Side-chain swaps in a minibinder for an HU protein

Target, an HU family DNA-binding protein from Allisonella: MKRIGLDKMVENTATTAGVSQEQARKVIRAFIAELKLAFCRGDTVAIREFGVFKTSHHPAHTGHSPQTGEPMTVPAYDTVNFKVSKKFRDTLNG

Starting binder, 89 residues: MTDREFGEARLRRLGESLREYGRDHDGPIAPNVQRLARDFLADFRELAGDDASPDARALAARIEEILAGSADQPVFTADDDEWFRRILQ

Backbone model:
């Protein structure tokens, strides 16, 4: 199993699209920037036959320290989750 | 497209996104939006550097002014929106 970073994705994308790596990197960086702008506004990003990115808000709640057992506040936080489309899930699981 | 042109285009996209945000949200700019805007400003400075156009520099300065705000919680105002509309034309 291999971890693929941005540089390799840019290289492969540039090859497929028939553009220079410099051009591909700028397009990919612009796309990622658009994702970030959308997520910070609370928007979802849906890509047909691939999946949906969306933010989720997790409100503050009271939990307990696993070490002391004493009550503690767990602060609110936001996450971004990706849910694969049915079509792509079927491909993965065949 | 040069790094300067790319950096300026990205800054313009931040400007348009802040306008959209301001229309949909009342009150102080959310902390995550503030942090993202600062990241975009940093990227702009790296990409465009000293060669940025006067309009791009003005836009960056206005965004920095908004984020610095006199209160703990900066606000994107109607005056800001109108100013952005003109600069982003």
């Amino acid at each position: 199993m291999k971890r693929i970073g941005l540089d390799k994705m840019v290289e492969n994308t540039a090859t497929t699209a028939g553009v220079s790596q410099e051009q591909a990197r700028k397009v990919i960086r612009a796309f990622i920037a658009e994702l970030k702008l959308a997520f910070c506004r609370g928007d979802t990003v849906a890509i047909r036959e691939f999946g949906v990115f969306k933010t989720s808000h997790h409100p503050a709640h009271t939990g307990h320290s696993p070490q002391t057992g004493e009550p503690m506040t767990v602060p609110a936080y936001d996450t971004v989750n990706f849910k694969v489309s049915k079509k792509f899930r079927d491909t993965l699981n065949g | 497209m040069t790094d300067r042109e790319f950096g300026e285009a990205r800054l313009r996209r931040l400007g348009e996104s802040l306008r959209e945000y301001g229309r949909d949200h009342d009150g102080p700019i959310a902390p995550n939006v503030q942090r993202l805007a600062r990241d975009f400003l940093a990227d702009f400075r790296e990409l465009a550097g000293d060669d940025a156009s006067p309009d791009a520099r003005a836009l960056a300065a206005r965004i920095e002014e908004i984020l610095a705000g006199s209160a703990d919680q900066p606000v994107f105002t109607a005056d800001d929106d109108e100013w952005f509309r003109r600069i982003l034309q």

The site is a helical surface of the target, where Ala30, Ala33, Leu37 and Cys40 lie among the charged Glu22, Lys26, Arg29, Glu34, Lys36 and Arg41. The binder faces it mainly with its first two helices. Every structure and binding effect described here is a computational prediction, not a measurement. Each swap is made in the binder and judged against the working design, the best version up to that point.

1. Q: Only variants that improve predicted binding are kept. Does M1R qualify? A: It doesn't; predicted binding goes down. The binder's Met1, in the opening loop, hydrogen-bonds through its backbone to the target's Lys26. The variant has no reliable modelled pose, so repulsion between arginine and that lysine is only a guess.

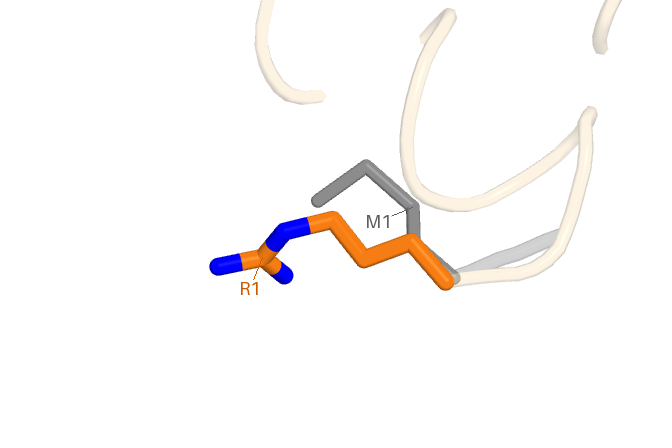
M1R, with no target residue near enough to draw; close-ups show old side chains gray, new ones orange and target residues blue. Each close-up shows one of several predicted models, with close polar atoms joined by dashes; a bond that most other predictions lack is treated as absent in the text.

2. Q: Does F40Y raise binding? A: It doesn't; it lowers predicted binding sharply. Phe40, in binder helix 2, rests against the target's Ala33 and Leu37. Tyrosine adds a hydroxyl that this nonpolar patch may accommodate poorly, though the variant's position is too uncertain to tell.

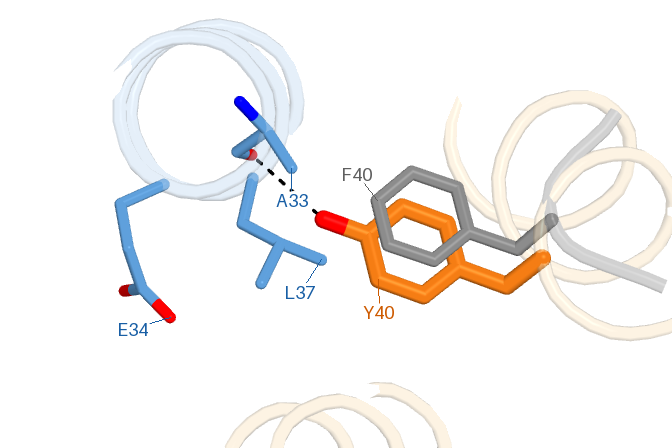
F40Y with the target's Ala33, Glu34 and Leu37.

3. Q: Is L14I positive, negative or null for affinity? A: Negative, by prediction. Leucine and isoleucine alike only graze the target's Leu37 from helix 1, but the binder's Ser17 loses its hydrogen bond to the target's Arg41. Branching closer to the backbone may nudge the helix.

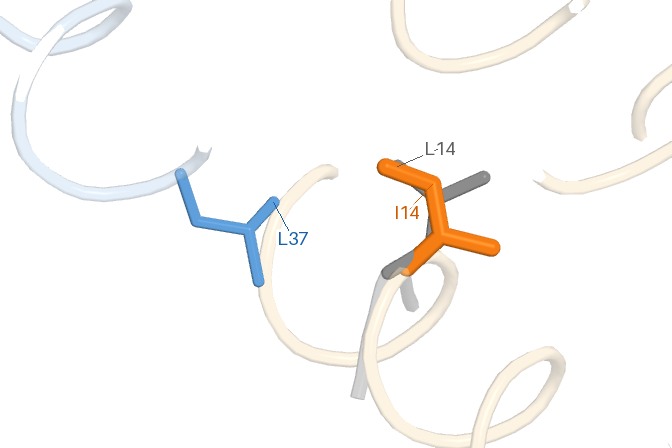
L14I with the target's Leu37.

4. Q: Is L36W harmful or helpful? A: Very harmful, the prediction suggests. Leu36, in binder helix 2, nestles against the target's Lys36, Leu37 and Cys40. Tryptophan yields no dependable pose, and its double ring may be too large for the space.

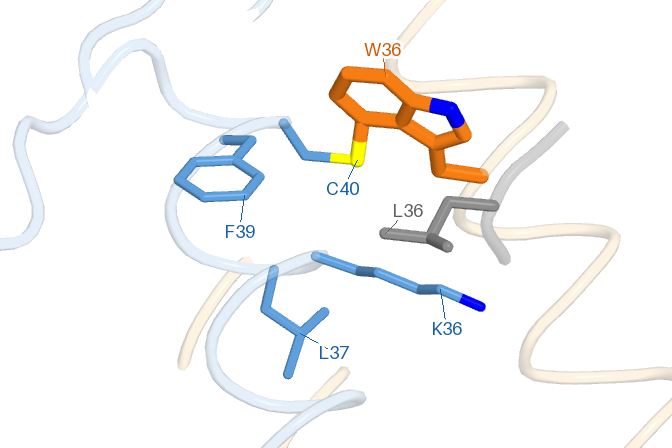
L36W with the target's Lys36, Leu37, Phe39 and Cys40.

5. Q: Does L14V/L36I weaken binding? A: Yes, it is predicted to. The binder's Leu14 brushes the target's Leu37, while its Leu36 meets Lys36, Leu37 and Cys40. Both replacements branch near the backbone, which helices tend to dislike. With two swaps and no trustworthy pose, neither can be singled out.

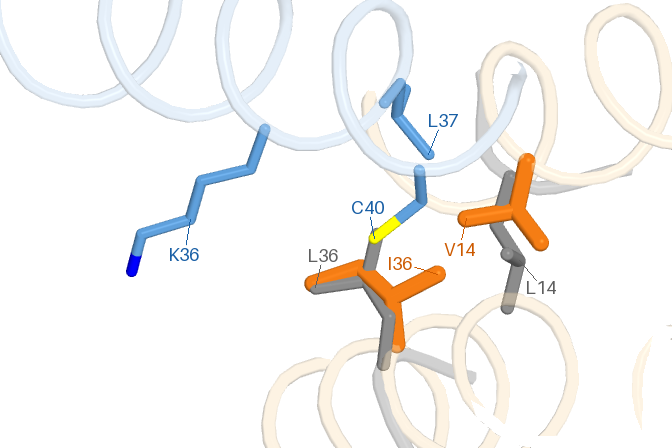
L14V/L36I with the target's Lys36, Leu37 and Cys40.

6. Q: Does F6Y/R10K qualify as an improvement? A: It doesn't; predicted binding is flat. In helix 1, Phe6 lies against the target's Lys26 and Arg29. Tyr6 keeps Lys26, trades Arg29 for Ala30 and hydrogen-bonds to the Ala30 backbone. The binder's Arg10 sits near the like-charged Arg29, whereas Lys10 leans on the target's Ala33. The rearrangement brings no net gain, and the starting design stays.

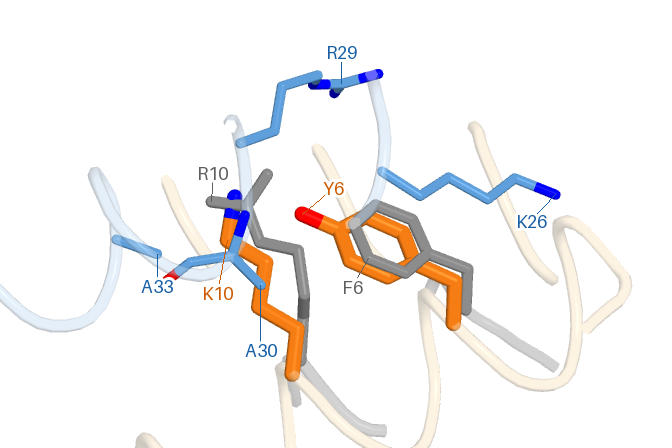
F6Y/R10K with the target's Lys26, Arg29, Ala30 and Ala33.

7. Q: Does F6I raise binding? A: It doesn't; predicted binding falls steeply. The flat ring of the binder's Phe6 suits the long side chains of the target's Lys26 and Arg29. Isoleucine probably cannot cover the same surface, although no reliable pose emerges to show it.

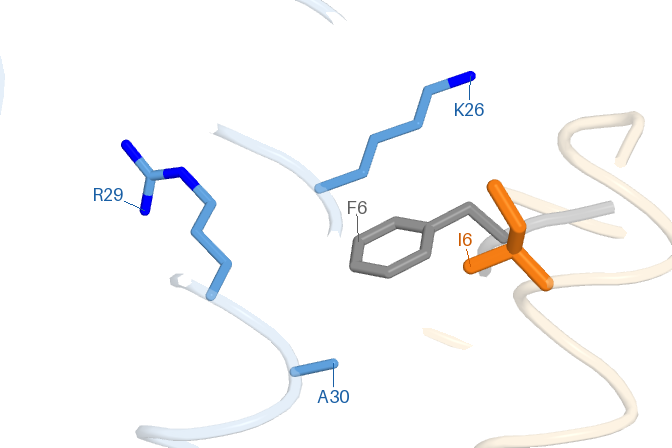
F6I with the target's Lys26, Arg29 and Ala30.

8. Q: How does S17F rate for affinity: positive, negative or null? A: Positive, by prediction. Ser17, in helix 1, touches the target's Leu37 and hydrogen-bonds to Arg41. Phenylalanine gives up that bond but lies against both residues, and the binder's Arg13 now presses on the target's Glu34 and Leu37. The broader packing seems to outweigh the lost bond. This variant becomes the working design.

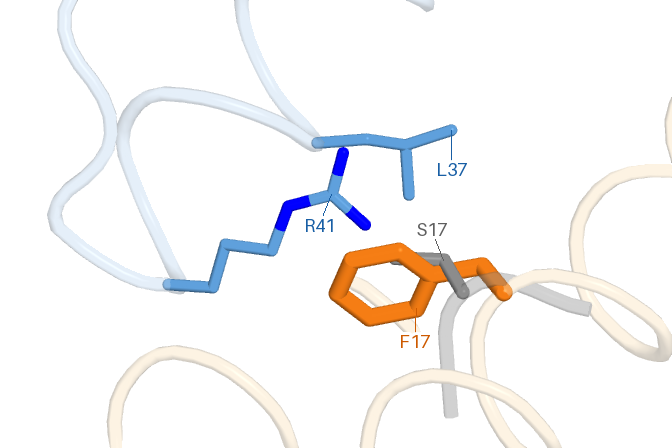
S17F with the target's Leu37 and Arg41.

9. Q: With Phe17 in place, is F40Y harmful or helpful? A: Very harmful in the prediction. The binder's Tyr40 keeps contact with the target's Leu37, but a hydrogen bond to the Ala33 backbone replaces phenylalanine's packing against that residue. The bond apparently fails to make up for the snug nonpolar fit.

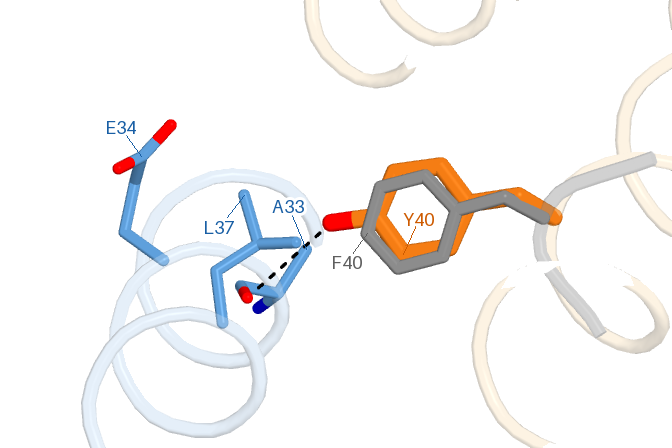
F40Y with the target's Ala33, Glu34 and Leu37.

10. Q: Does L47A weaken binding? A: Yes, in the model it does. Leu47, in helix 2, just reaches the target's Arg29, and alanine makes no lasting contact. The binder's Phe6 gains contact with the target's Ala30. These small changes explain little; perhaps leucine also supports the binder's own fold.

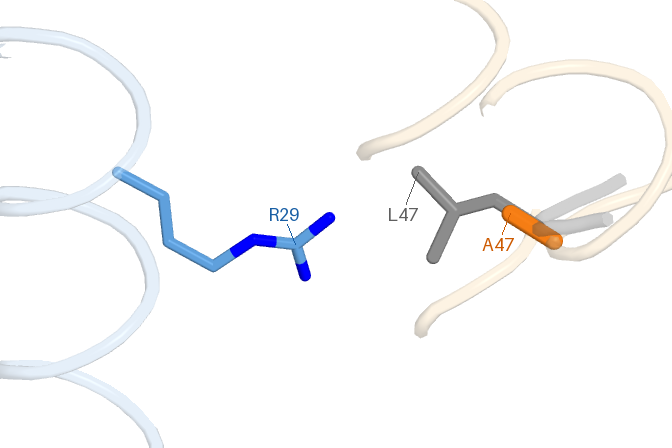
L47A with the target's Arg29.

11. Q: Does F17L earn a place in the working design? A: It doesn't; predicted binding goes far down. The binder's Leu17 still meets the target's Leu37 but no longer Arg41. The binder also loses Arg13's packing against the target's Glu34 and Asn32's hydrogen bond to the Cys40 backbone. Being hydrophobic seems insufficient here without a ring's reach.

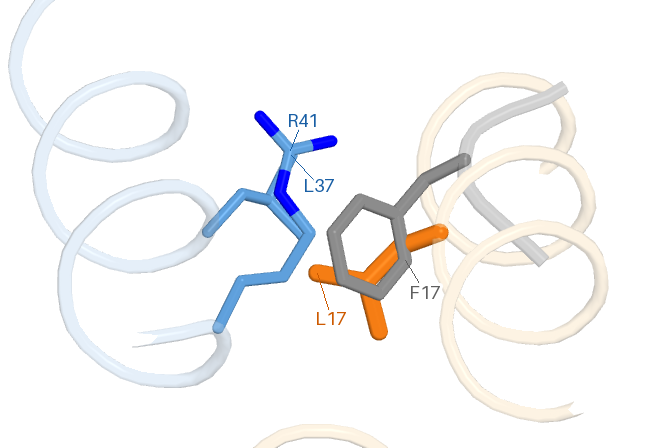
F17L with the target's Leu37 and Arg41.

12. Q: Does F40H raise binding? A: It doesn't; it lowers predicted binding. The binder's His40 holds on to the target's Leu37 but loses Ala33. Its ring is smaller and more polar than phenylalanine's, so, as with tyrosine, the likely trouble is a poorer match to this nonpolar patch.

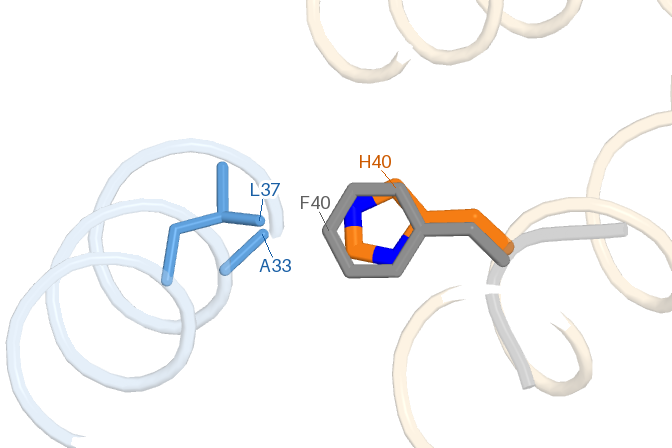
F40H with the target's Ala33 and Leu37.

13. Q: Is G15A positive, negative or null for affinity? A: Null, most likely, going by the prediction. Neither residue at this helix 1 position makes lasting contact with the target. The binder's Phe6 shifts from the target's Arg29 to Ala30, and its Asp43 forms a salt bridge with Arg29, to no net benefit. Gly15 stays.

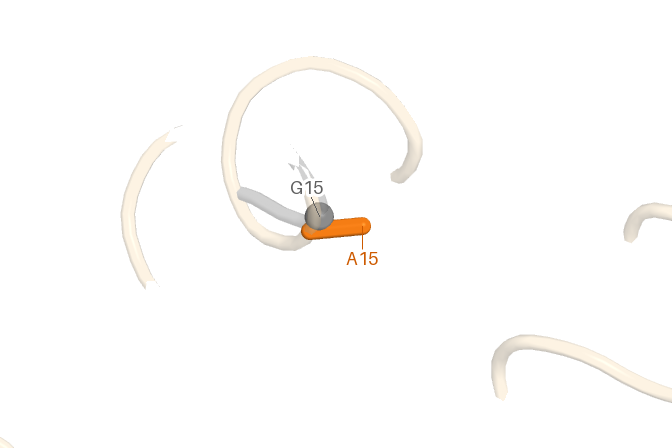
G15A, with no target residue near enough to draw.

14. Q: Is F17Y/V33L harmful or helpful? A: Neither, the model suggests. The binder's Tyr17 preserves the ring's contacts with the target's Leu37 and Arg41 and adds a hydrogen bond to the Leu37 backbone. In helix 2, Leu33 only skims the target's Cys40, as Val33 does in the working design. The pair is tolerated but not carried forward.

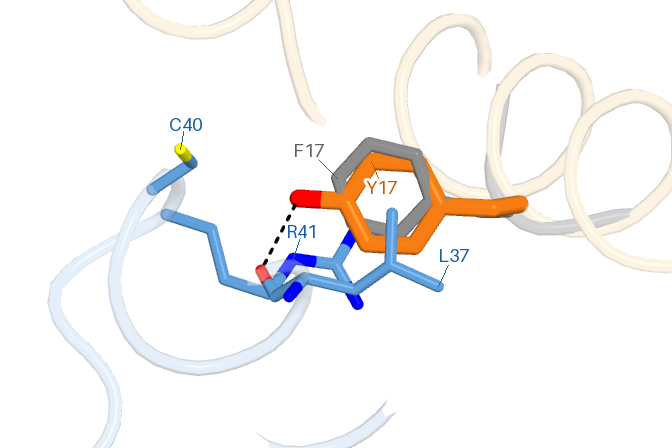
F17Y/V33L with the target's Leu37, Cys40 and Arg41.

15. Q: Does R13H weaken binding? A: Yes, greatly, according to the prediction. Arg13, in helix 1, forms a salt bridge with the target's Glu34 and lies along Glu34 and Leu37, despite the like-charged Arg41 nearby. Histidine still touches and hydrogen-bonds to Glu34, but loses the salt bridge and Leu37. Arginine's length and charge both appear useful.

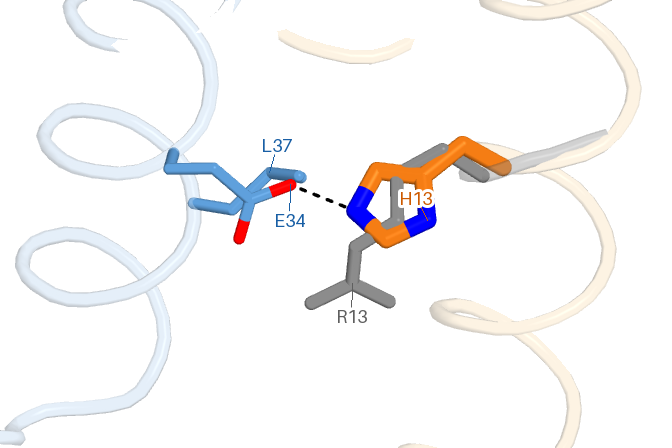
R13H with the target's Glu34 and Leu37.

16. Q: Does F6L qualify as an improvement? A: It doesn't; predicted binding drops sharply. The binder's Leu6 retains the target's Lys26 but loses Arg29, and its Asp3 no longer sits near the target's Glu22, hinting that this end of helix 1 shifts. Alongside the isoleucine and tyrosine variants, this suggests a preference for an aromatic ring.

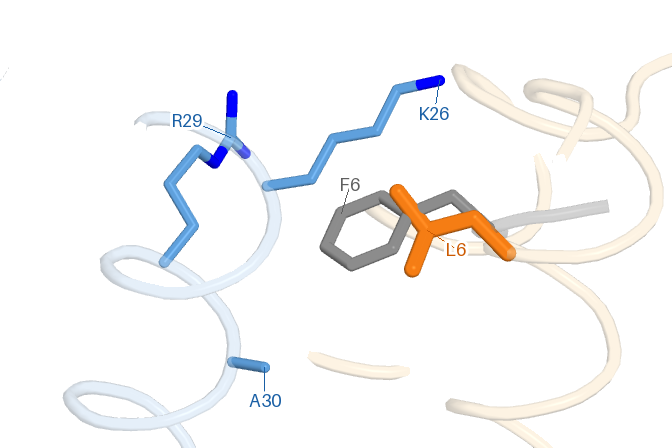
F6L with the target's Lys26, Arg29 and Ala30.

17. Q: Does E20G raise binding? A: It doesn't; predicted binding is flat. Glycine removes the salt bridge between Glu20, in helix 1, and the target's Arg41, and puts nothing in its place. That bridge seems to contribute little, as is common for pairs exposed to water. Glu20 stays.

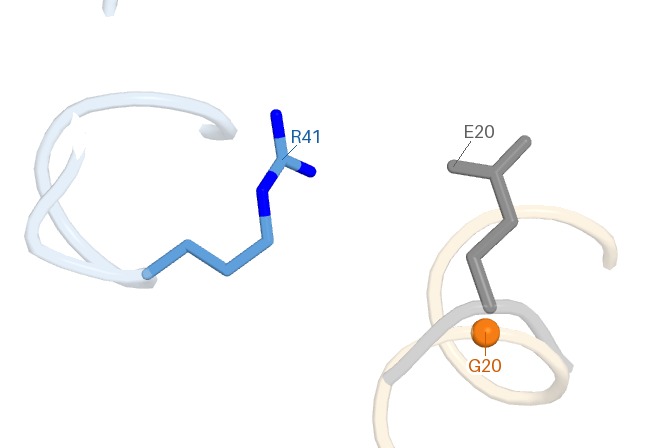
E20G with the target's Arg41.

18. Q: How does D24S/P28R rate for affinity: positive, negative or null? A: Positive, by prediction. Position 24 in helix 1 and position 28 in the following loop have no lasting target contact before or after. The swaps make the binder more positive and may alter the loop, but the contacts explain nothing, and neither swap can be credited alone. Both enter the working design.

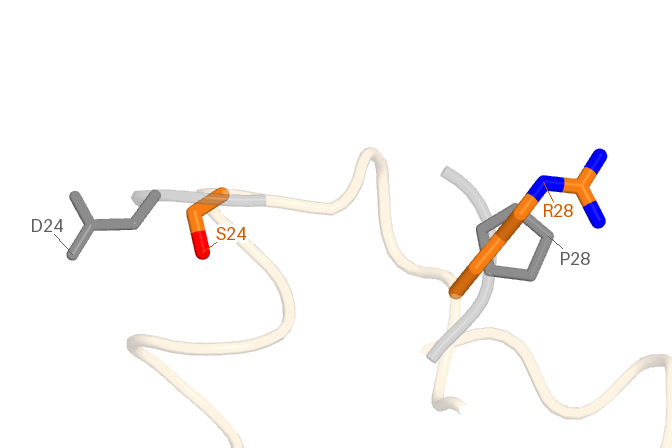
D24S/P28R, with no target residue near enough to draw.

19. Q: Is R10L harmful or helpful? A: Helpful, the prediction suggests. Arg10, in helix 1, lightly touches the target's Arg29 and Ala33. Leucine grazes only Ala33, and the binder's Asp43 gains a salt bridge with Arg29. Removing a positive charge beside Arg29, which the earlier lysine swap did not do, is the plausible cause, since that bridge also appears with G15A without any gain. R10L joins the working design.

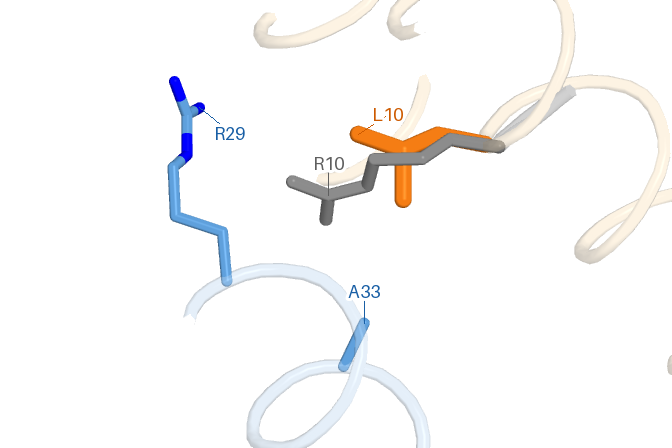
R10L with the target's Arg29 and Ala33.

The best design overall carries R10L/S17F/D24S/P28R. It has a confidently modelled interface and is predicted to bind far better than the starting binder.

Final sequence: MTDREFGEALLRRLGEFLREYGRSHDGRIAPNVQRLARDFLADFRELAGDDASPDARALAARIEEILAGSADQPVFTADDDEWFRRILQ

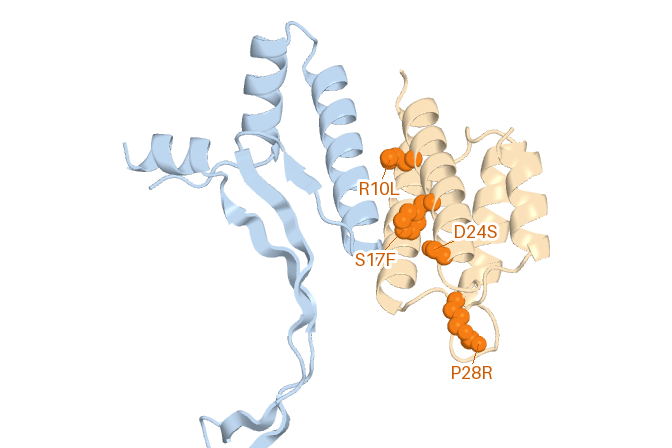
The final complex, with the target pale blue, the binder pale orange and the side chains that differ from the start as orange spheres.

The predictions favor a binder that covers the target's Ala33, Leu37 and Cys40 with well-fitted nonpolar side chains: phenylalanine at binder position 40 and leucine at 36. They also favor aromatic rings at 17, across the target's Leu37 and Arg41, and at 6, against Lys26, Arg29 and Ala30. Phenylalanine serves at both, and tyrosine is tolerated in the paired swaps tried. Position 13 is best left as arginine, reaching the target's Glu34, while position 10 does better with uncharged leucine near Arg29.

Around this core, the binder's Asp3 and Asp43 pair with the target's Lys26 and Arg29, and Asn32 and Val33 meet Cys40, though none is tested alone. The predictions also favor keeping the binder's Met1, Leu14 and Leu47, and taking Ser24 and Arg28 together. They argue against tyrosine or histidine at 40, tryptophan at 36, histidine at 13, leucine or isoleucine at 6, and leucine at 17. On this surface, an added hydrogen bond appears to be a poor substitute for close packing.